# Fitting an antibody to an LSM domain protein from Enterococcus cecorum

How can one binder accommodate acidic side chains, exposed hydrophobic groups and a basic loop? This site on an Enterococcus cecorum LSM domain-containing protein presented all three to an antibody Fv.

Target sequence: MAGLKLWNYLRENVEVIDTKGRIYRGYVYDFVDEVDNEEEDEINIDLINRKFGAPLEITLYESQIKSIRILK

Starting Fv: VH: QVQLVQSGAEVKKPGASVKVSCKASGYTFTHRSINWVRQAPRQGLEWMGMIRRNEGIARYAQKFKDRVTMTRDTSTSTVYMELSSLRSEDTAVYYCARNGSNPGTSNAFAYWGQGTLVTVSS VL: DIVMTQTPLSLSVTPGQPASISCRSSESLEEEGLPIFLYWYLHKPGQPPQLLIYLVSNRASGVPDRFSGSGSGTDFTLKISRVEAEDVGVYYCMQSDQYPITFGGGTKVEIK

Modelled complex:
Amino acid sequence: MAGLKLWNYLRENVEVIDTKGRIYRGYVYDFVDEVDNEEEDEINIDLINRKFGAPLEITLYESQIKSIRILK
Amino acid sequence: QVQLVQSGAEVKKPGASVKVSCKASGYTFTHRSINWVRQAPRQGLEWMGMIRRNEGIARYAQKFKDRVTMTRDTSTSTVYMELSSLRSEDTAVYYCARNGSNPGTSNAFAYWGQGTLVTVSS
Amino acid sequence: DIVMTQTPLSLSVTPGQPASISCRSSESLEEEGLPIFLYWYLHKPGQPPQLLIYLVSNRASGVPDRFSGSGSGTDFTLKISRVEAEDVGVYYCMQSDQYPITFGGGTKVEIK
């Protein structure tokens, strides 16, 4: 599979399925490349459609992402 | 190595203000959020608020919203927490704490400062 | 606000014996498709708090395997299979599912 190129999703609403089958839906508010965090490319997501409506942020590394798509 | 180094202990009178500093090193300062948590004597831990990564917008626990201001200075990699209108019940150790960078720890407090004792007494 | 209630308030444990700490949330921390944002900290005398367990059951780096976490819904447990002298301190659960972030009231663990 080709690289995910996570920086393309910055400021997009996305659905991410992680390698454990978890599903995250939200707004990608930050991208940190591997040079800056000394690990791997990461995205930071404000989750939407949560039970109580308050945003919760979550961090995902590229290797933990099975798929990512933009929500329209 | 991530380090959070806080300013020294302070003694204040009721009604005064205190400003505690937290200098961060060992990572790109704006890429992680910093939280403030306090512990009064013989009490538990209490989250006060945070400075959010990237844009640096503050979010406060409602209990402190009218009395607390959290700011940061990116040129010195330092976060500040100012608590005004101090009361004796504000006597506590104040900690700054950084969120983890790993996906499992990104909503946990993985790194902590050494704590700053603030004593409010007449 | 989500209230986190810990029991017991304190434990006095003979070295080498197990300990179990309960944490209950006032609302379910489960949301479809998401991990459970429930954490455990140890606050040792003279040190800042340290993260022990993240996302209910995962040990933080450097935490011995005698520590384990479990639970779901509103009911969570931290277990220490064999308490050692270095385990003395106050244990806190924490949720970050909703703002404000809230901690349990703490469980003090002492050696008998």

All structures and binding effects described here were predicted by computation, and none was measured. Numbering is sequential along each chain, and binder residues are marked heavy or light. Each variant was built from and compared with the baseline, the best design up to that point.

## 1. Heavy p.Gly104Pro

Predicted binding was stronger with this CDR-H3 mutation, which entered the baseline. Glycine had made no lasting contact, whereas proline lay against target Tyr24 and Leu60. Its ring probably supplied nonpolar surface and stiffened the loop.

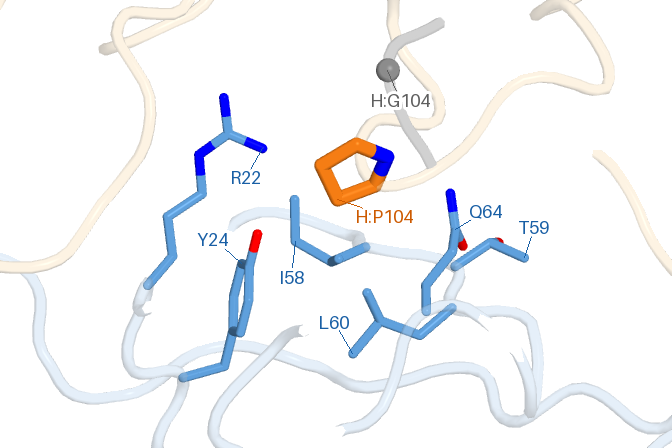
Heavy p.Gly104Pro near target Tyr24 and Leu60, with the old binder overlaid on the new pose (old side chain gray, new orange, target blue). The close-ups each come from a single predicted structure, whose polar contacts are dashed; the description keeps to bonds found in a majority of the models.

## 2. Light p.Gly33Ala, p.Leu34Arg and p.Ser96Lys

This variant was inferior by the score and was discarded. Light Ala33 touched target Ile23 but lost glycine's backbone hydrogen bond to it. Light Arg34 gave up leucine's packing against target Tyr24 and Leu47, a patch probably ill suited to charge. Closer contact between light Lys96 and target Leu56 did not compensate.

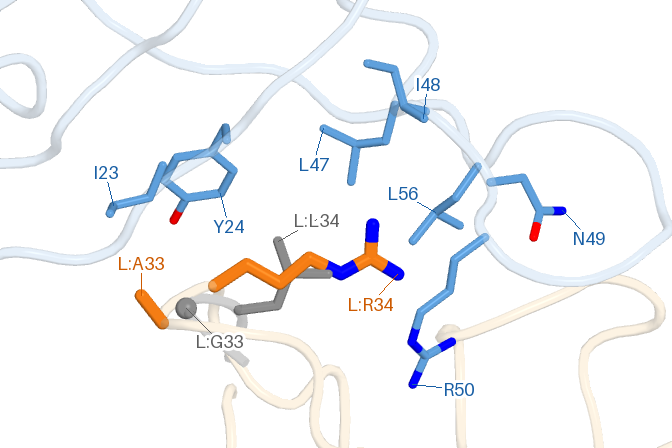
Light p.Leu34Arg and p.Gly33Ala near target Ile23, Tyr24 and Leu47.

## 3. Heavy p.Arg52Gln and p.Asn54Gln, light p.Gly33Ile

The predicted effect was negative, so the baseline stood. Neutral heavy Gln52 could not reproduce arginine's salt bridges to target Asp46 and Glu57. Heavy Gln54 lacked the hydrogen bond to target Asp30, and light Ile33 the backbone bond to target Ile23. Any of these losses could have contributed.

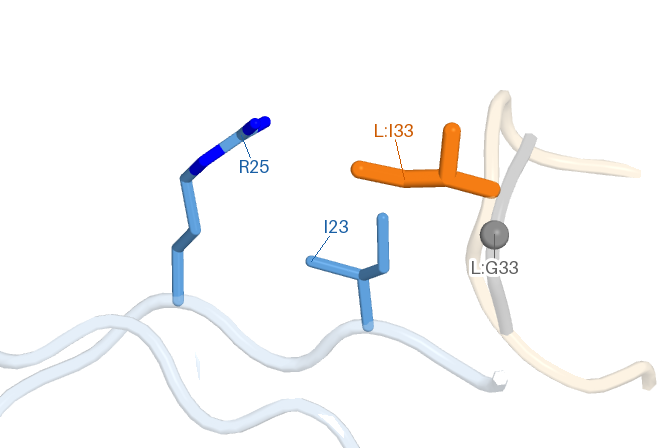
Light p.Gly33Ile beside target Ile23 and Arg25.

## 4. Heavy p.Ser101Arg

Predicted binding hardly changed, and serine was retained. Arginine formed a salt bridge with target Glu39 and a hydrogen bond to the target Asn37 backbone. However, serine's backbone bond to target Tyr61 disappeared and heavy Pro103 lost contacts, perhaps cancelling the gain.

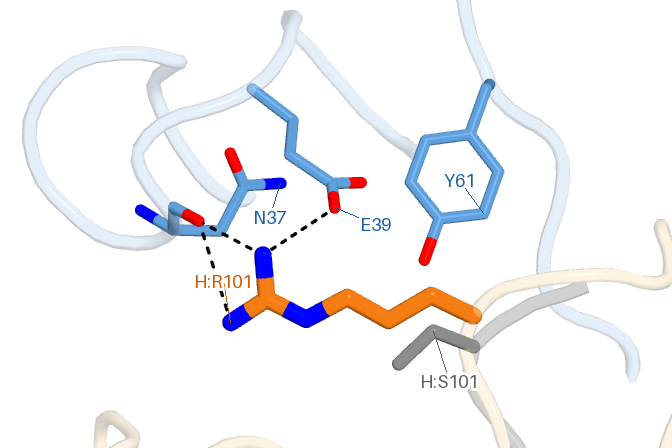
Heavy p.Ser101Arg with target Asn37, Glu39 and Tyr61.

## 5. Heavy p.Asn54Gln

Alone, this mutation was about level by the score and was not kept. The longer amide still hydrogen-bonded to target Asp30, packing there instead of on target Tyr29. This suggested that the other mutations mattered more in variant 3.

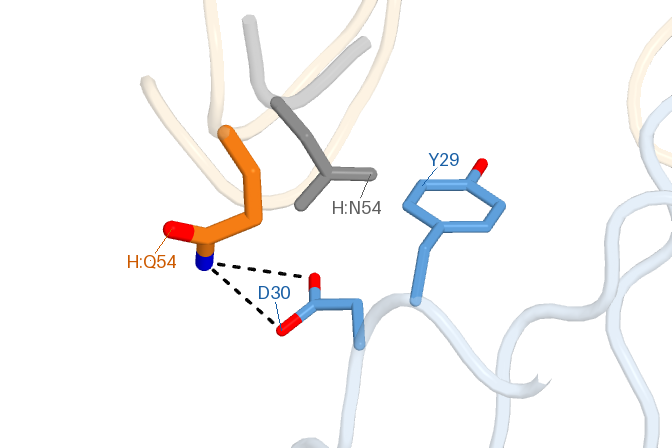
Heavy p.Asn54Gln beside target Tyr29 and Asp30.

## 6. Heavy p.Ser101Thr and p.Thr105Ser, light p.Glu32Met

The predicted effect was neutral, leaving the baseline in place. Heavy Thr101 lost the backbone bond to target Tyr61, while heavy Ser105 gained one to target Thr59, possibly an even exchange. Light position 32 had no steady partner before or after.

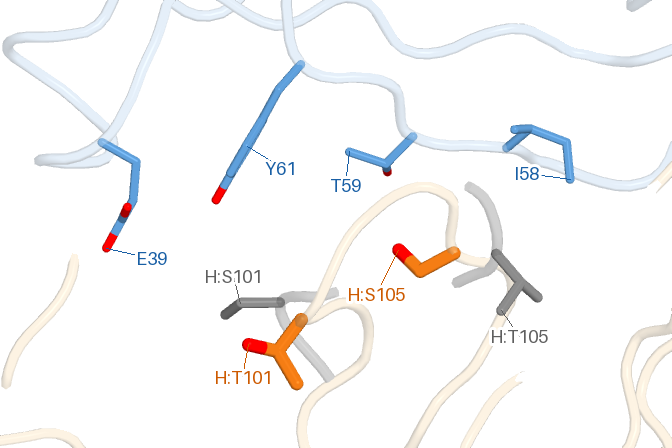
Heavy p.Thr105Ser and p.Ser101Thr near target Thr59 and Tyr61.

## 7. Heavy p.Arg52His, p.Asn54Arg and p.Pro103Val

Weaker predicted binding ruled out this combination. Heavy His52 rested on target Tyr29 without arginine's salt bridges. Heavy Arg54 lost the bond to target Asp30 and approached target Arg11, a likely repulsion. Heavy Val103 only grazed target Thr59 and Tyr61, where proline had fitted closely.

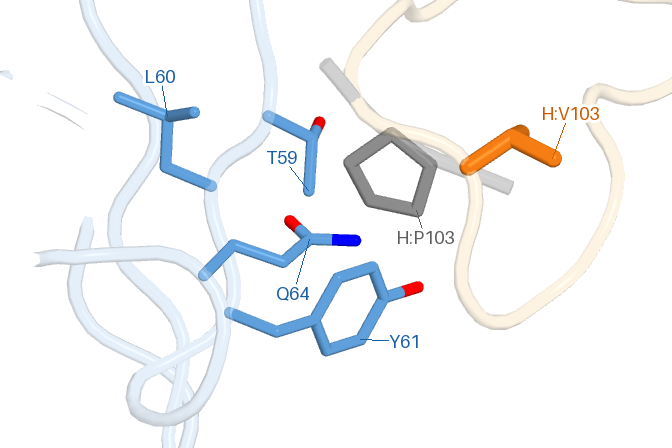
Heavy p.Pro103Val with target Thr59, Leu60, Tyr61 and Gln64.

## 8. Light p.Gln98Val

The variant roughly matched the baseline by the score and was set aside. Both glutamine and valine lay against target Phe52, suggesting that this CDR-L3 contact tolerated different side chains.

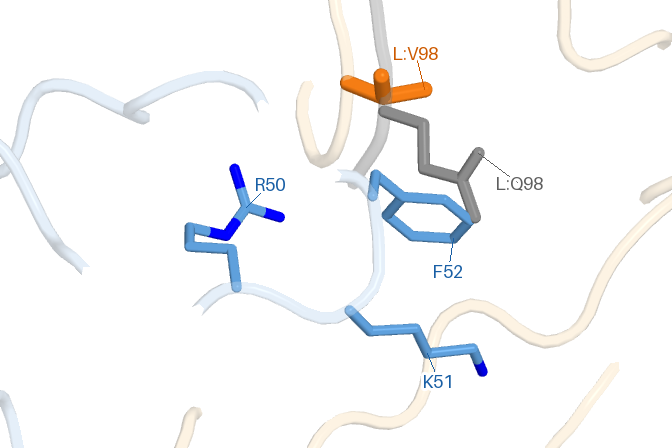
Light p.Gln98Val near target Phe52.

## 9. Heavy p.Thr28Tyr

Predicted binding stayed much the same, and threonine remained. Either residue merely brushed target Asp36, so this CDR-H1 position was probably too peripheral to benefit from a ring.

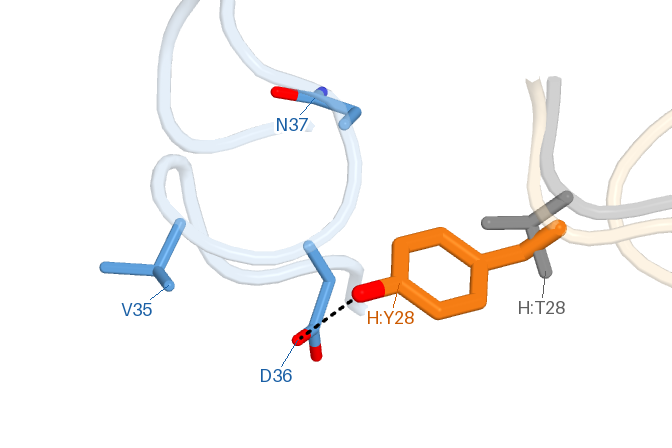
Heavy p.Thr28Tyr near target Val35, Asp36 and Asn37.

## 10. Heavy p.Arg53Ser and p.Glu55Asp, light p.Pro35Gly

Together these had a negative predicted effect and were dropped. Heavy Ser53 no longer reached target Asn44, heavy Asp55 left target Tyr29, and light Gly35 lost proline's packing against target Arg22 and Tyr24. Each replacement was smaller, which plausibly loosened the fit.

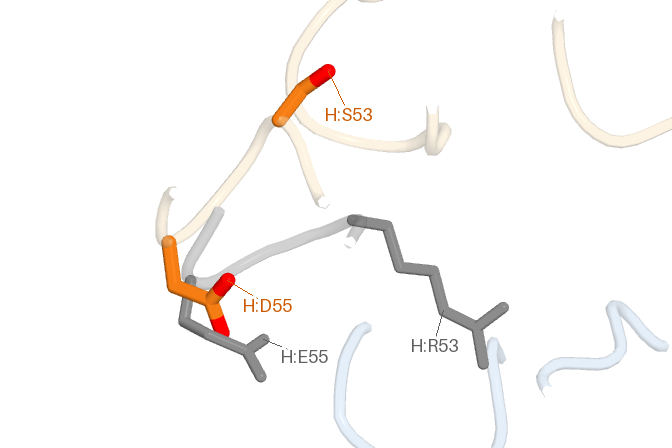
Heavy p.Arg53Ser and p.Glu55Asp, with the old binder overlaid on the new pose and no target residue near enough to draw.

## 11. Heavy p.Arg52Lys, light p.Phe37Leu

Predicted binding was far weaker, and the baseline held. Heavy Arg52 had bridged target Asp46 and Glu57, while light Phe37 had covered target Leu56 and Ile58. The variant could not be placed reliably, so its contacts offered no explanation. Losing arginine's forked guanidinium group, the aromatic ring, or both may have mattered.

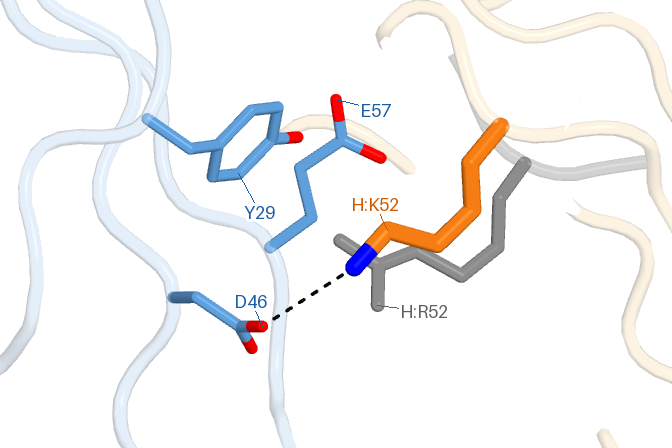
Heavy p.Arg52Lys with target Tyr29, Asp46 and Glu57.

## 12. Heavy p.Asn54Asp and p.Ser101Asp

Superior by the score, this pair joined the baseline. Heavy Asp54 stayed against target Tyr29 but lost the bond to target Asp30. Heavy Asp101 only skimmed target Tyr61, which now hydrogen-bonded to heavy Arg32 instead. These contacts did not readily explain why adding acids helped at an acidic site.

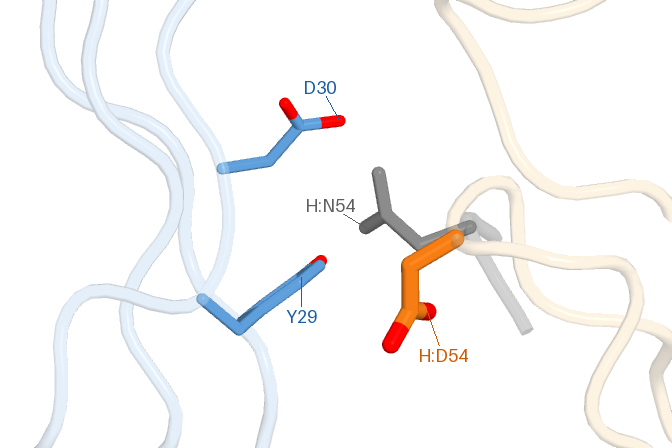
Heavy p.Asn54Asp beside target Tyr29 and Asp30.

## 13. Heavy p.His31Arg, light p.Asp97Ala and p.Gln98Met

The predicted effect was positive, and all three mutations were carried forward. Heavy Arg31 exchanged histidine's packing against target Val32 and Asp36 for salt bridges to target Glu39 and Glu42 and a hydrogen bond to target Tyr61. Light Ala97 surrendered a salt bridge to target Arg50 but kept the backbone bond and gained contact with target Phe52. Light Met98 touched that ring as glutamine had. Charge pairing and nonpolar packing may both have helped, but no mutation was tested alone.

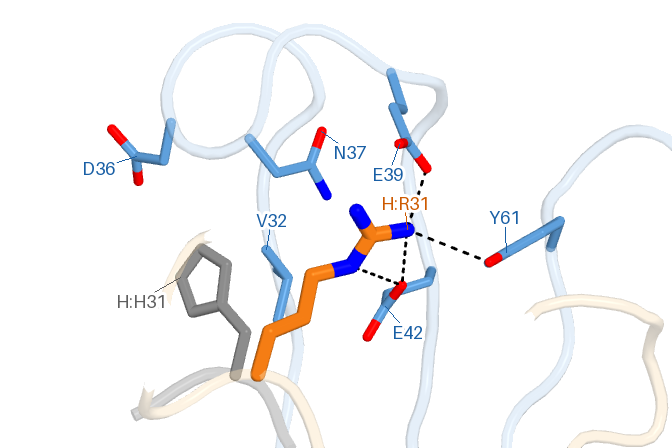
Heavy p.His31Arg with target Glu39, Glu42 and Tyr61.

## 14. Light p.Gly33Lys

Predicted binding was essentially unchanged, so glycine stayed. Unlike alanine and isoleucine earlier, lysine preserved the backbone bond to target Ile23 while resting against it. That bond may therefore have mattered more than side-chain size.

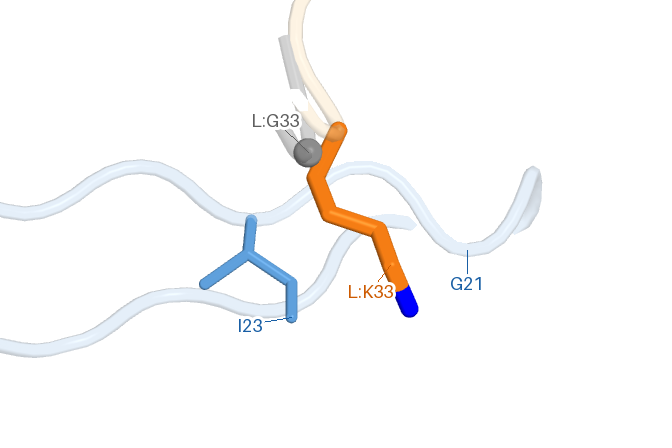
Light p.Gly33Lys near target Gly21 and Ile23.

## 15. Heavy p.Ser106Arg

This mutation was inferior by the score and was rejected. Serine had made only glancing contacts, while arginine bonded to target Glu42 and Thr59. However, heavy Arg32 lost its links to target Glu42 and Tyr61, suggesting competition among arginines for one carboxylate.

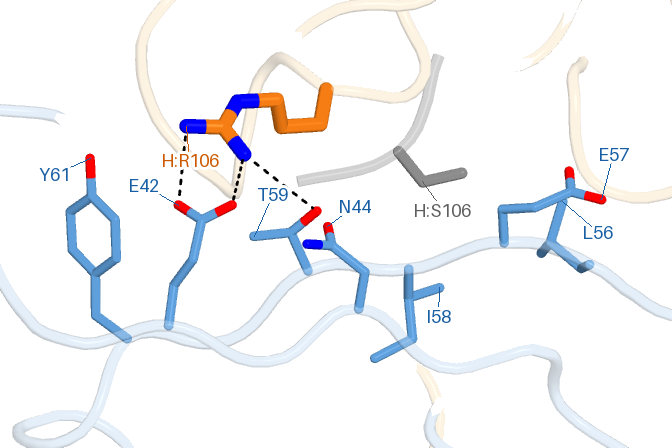
Heavy p.Ser106Arg with target Glu42, Thr59 and Tyr61.

## The resulting design and its lessons

Variant 13 was the best overall, far superior to the start by the score, although its interface was modelled with only moderate confidence. It combined heavy p.His31Arg, p.Asn54Asp, p.Ser101Asp and p.Gly104Pro with light p.Asp97Ala and p.Gln98Met.

Final Fv: VH: QVQLVQSGAEVKKPGASVKVSCKASGYTFTRRSINWVRQAPRQGLEWMGMIRRDEGIARYAQKFKDRVTMTRDTSTSTVYMELSSLRSEDTAVYYCARNGDNPPTSNAFAYWGQGTLVTVSS VL: DIVMTQTPLSLSVTPGQPASISCRSSESLEEEGLPIFLYWYLHKPGQPPQLLIYLVSNRASGVPDRFSGSGSGTDFTLKISRVEAEDVGVYYCMQSAMYPITFGGGTKVEIK

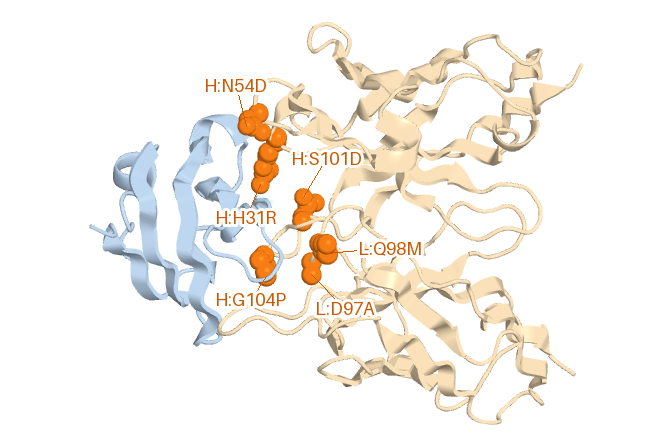
The final complex, with the target pale blue, the binder pale orange and mutated side chains as orange spheres.

The predictions favored arginines facing the target's acids: heavy Arg31 and Arg32 at Glu42, heavy Arg52 at Asp46 and Glu57, and heavy Arg53 at Asp30. They also favored nonpolar cover, with heavy Pro104 and light Leu34 and Pro35 around target Tyr24, heavy Pro103 at target Tyr61, light Phe37 at target Leu56 and Ile58, and light Ala97 and Met98 at target Phe52.

The changes to avoid, judged mostly from combined mutations, were replacing heavy Arg52, uncovering target Tyr24 and breaking the backbone bond to target Ile23. Extra positive charge was not reliably rewarded, since arginine at heavy 101 or 106 displaced existing contacts without strengthening predicted binding.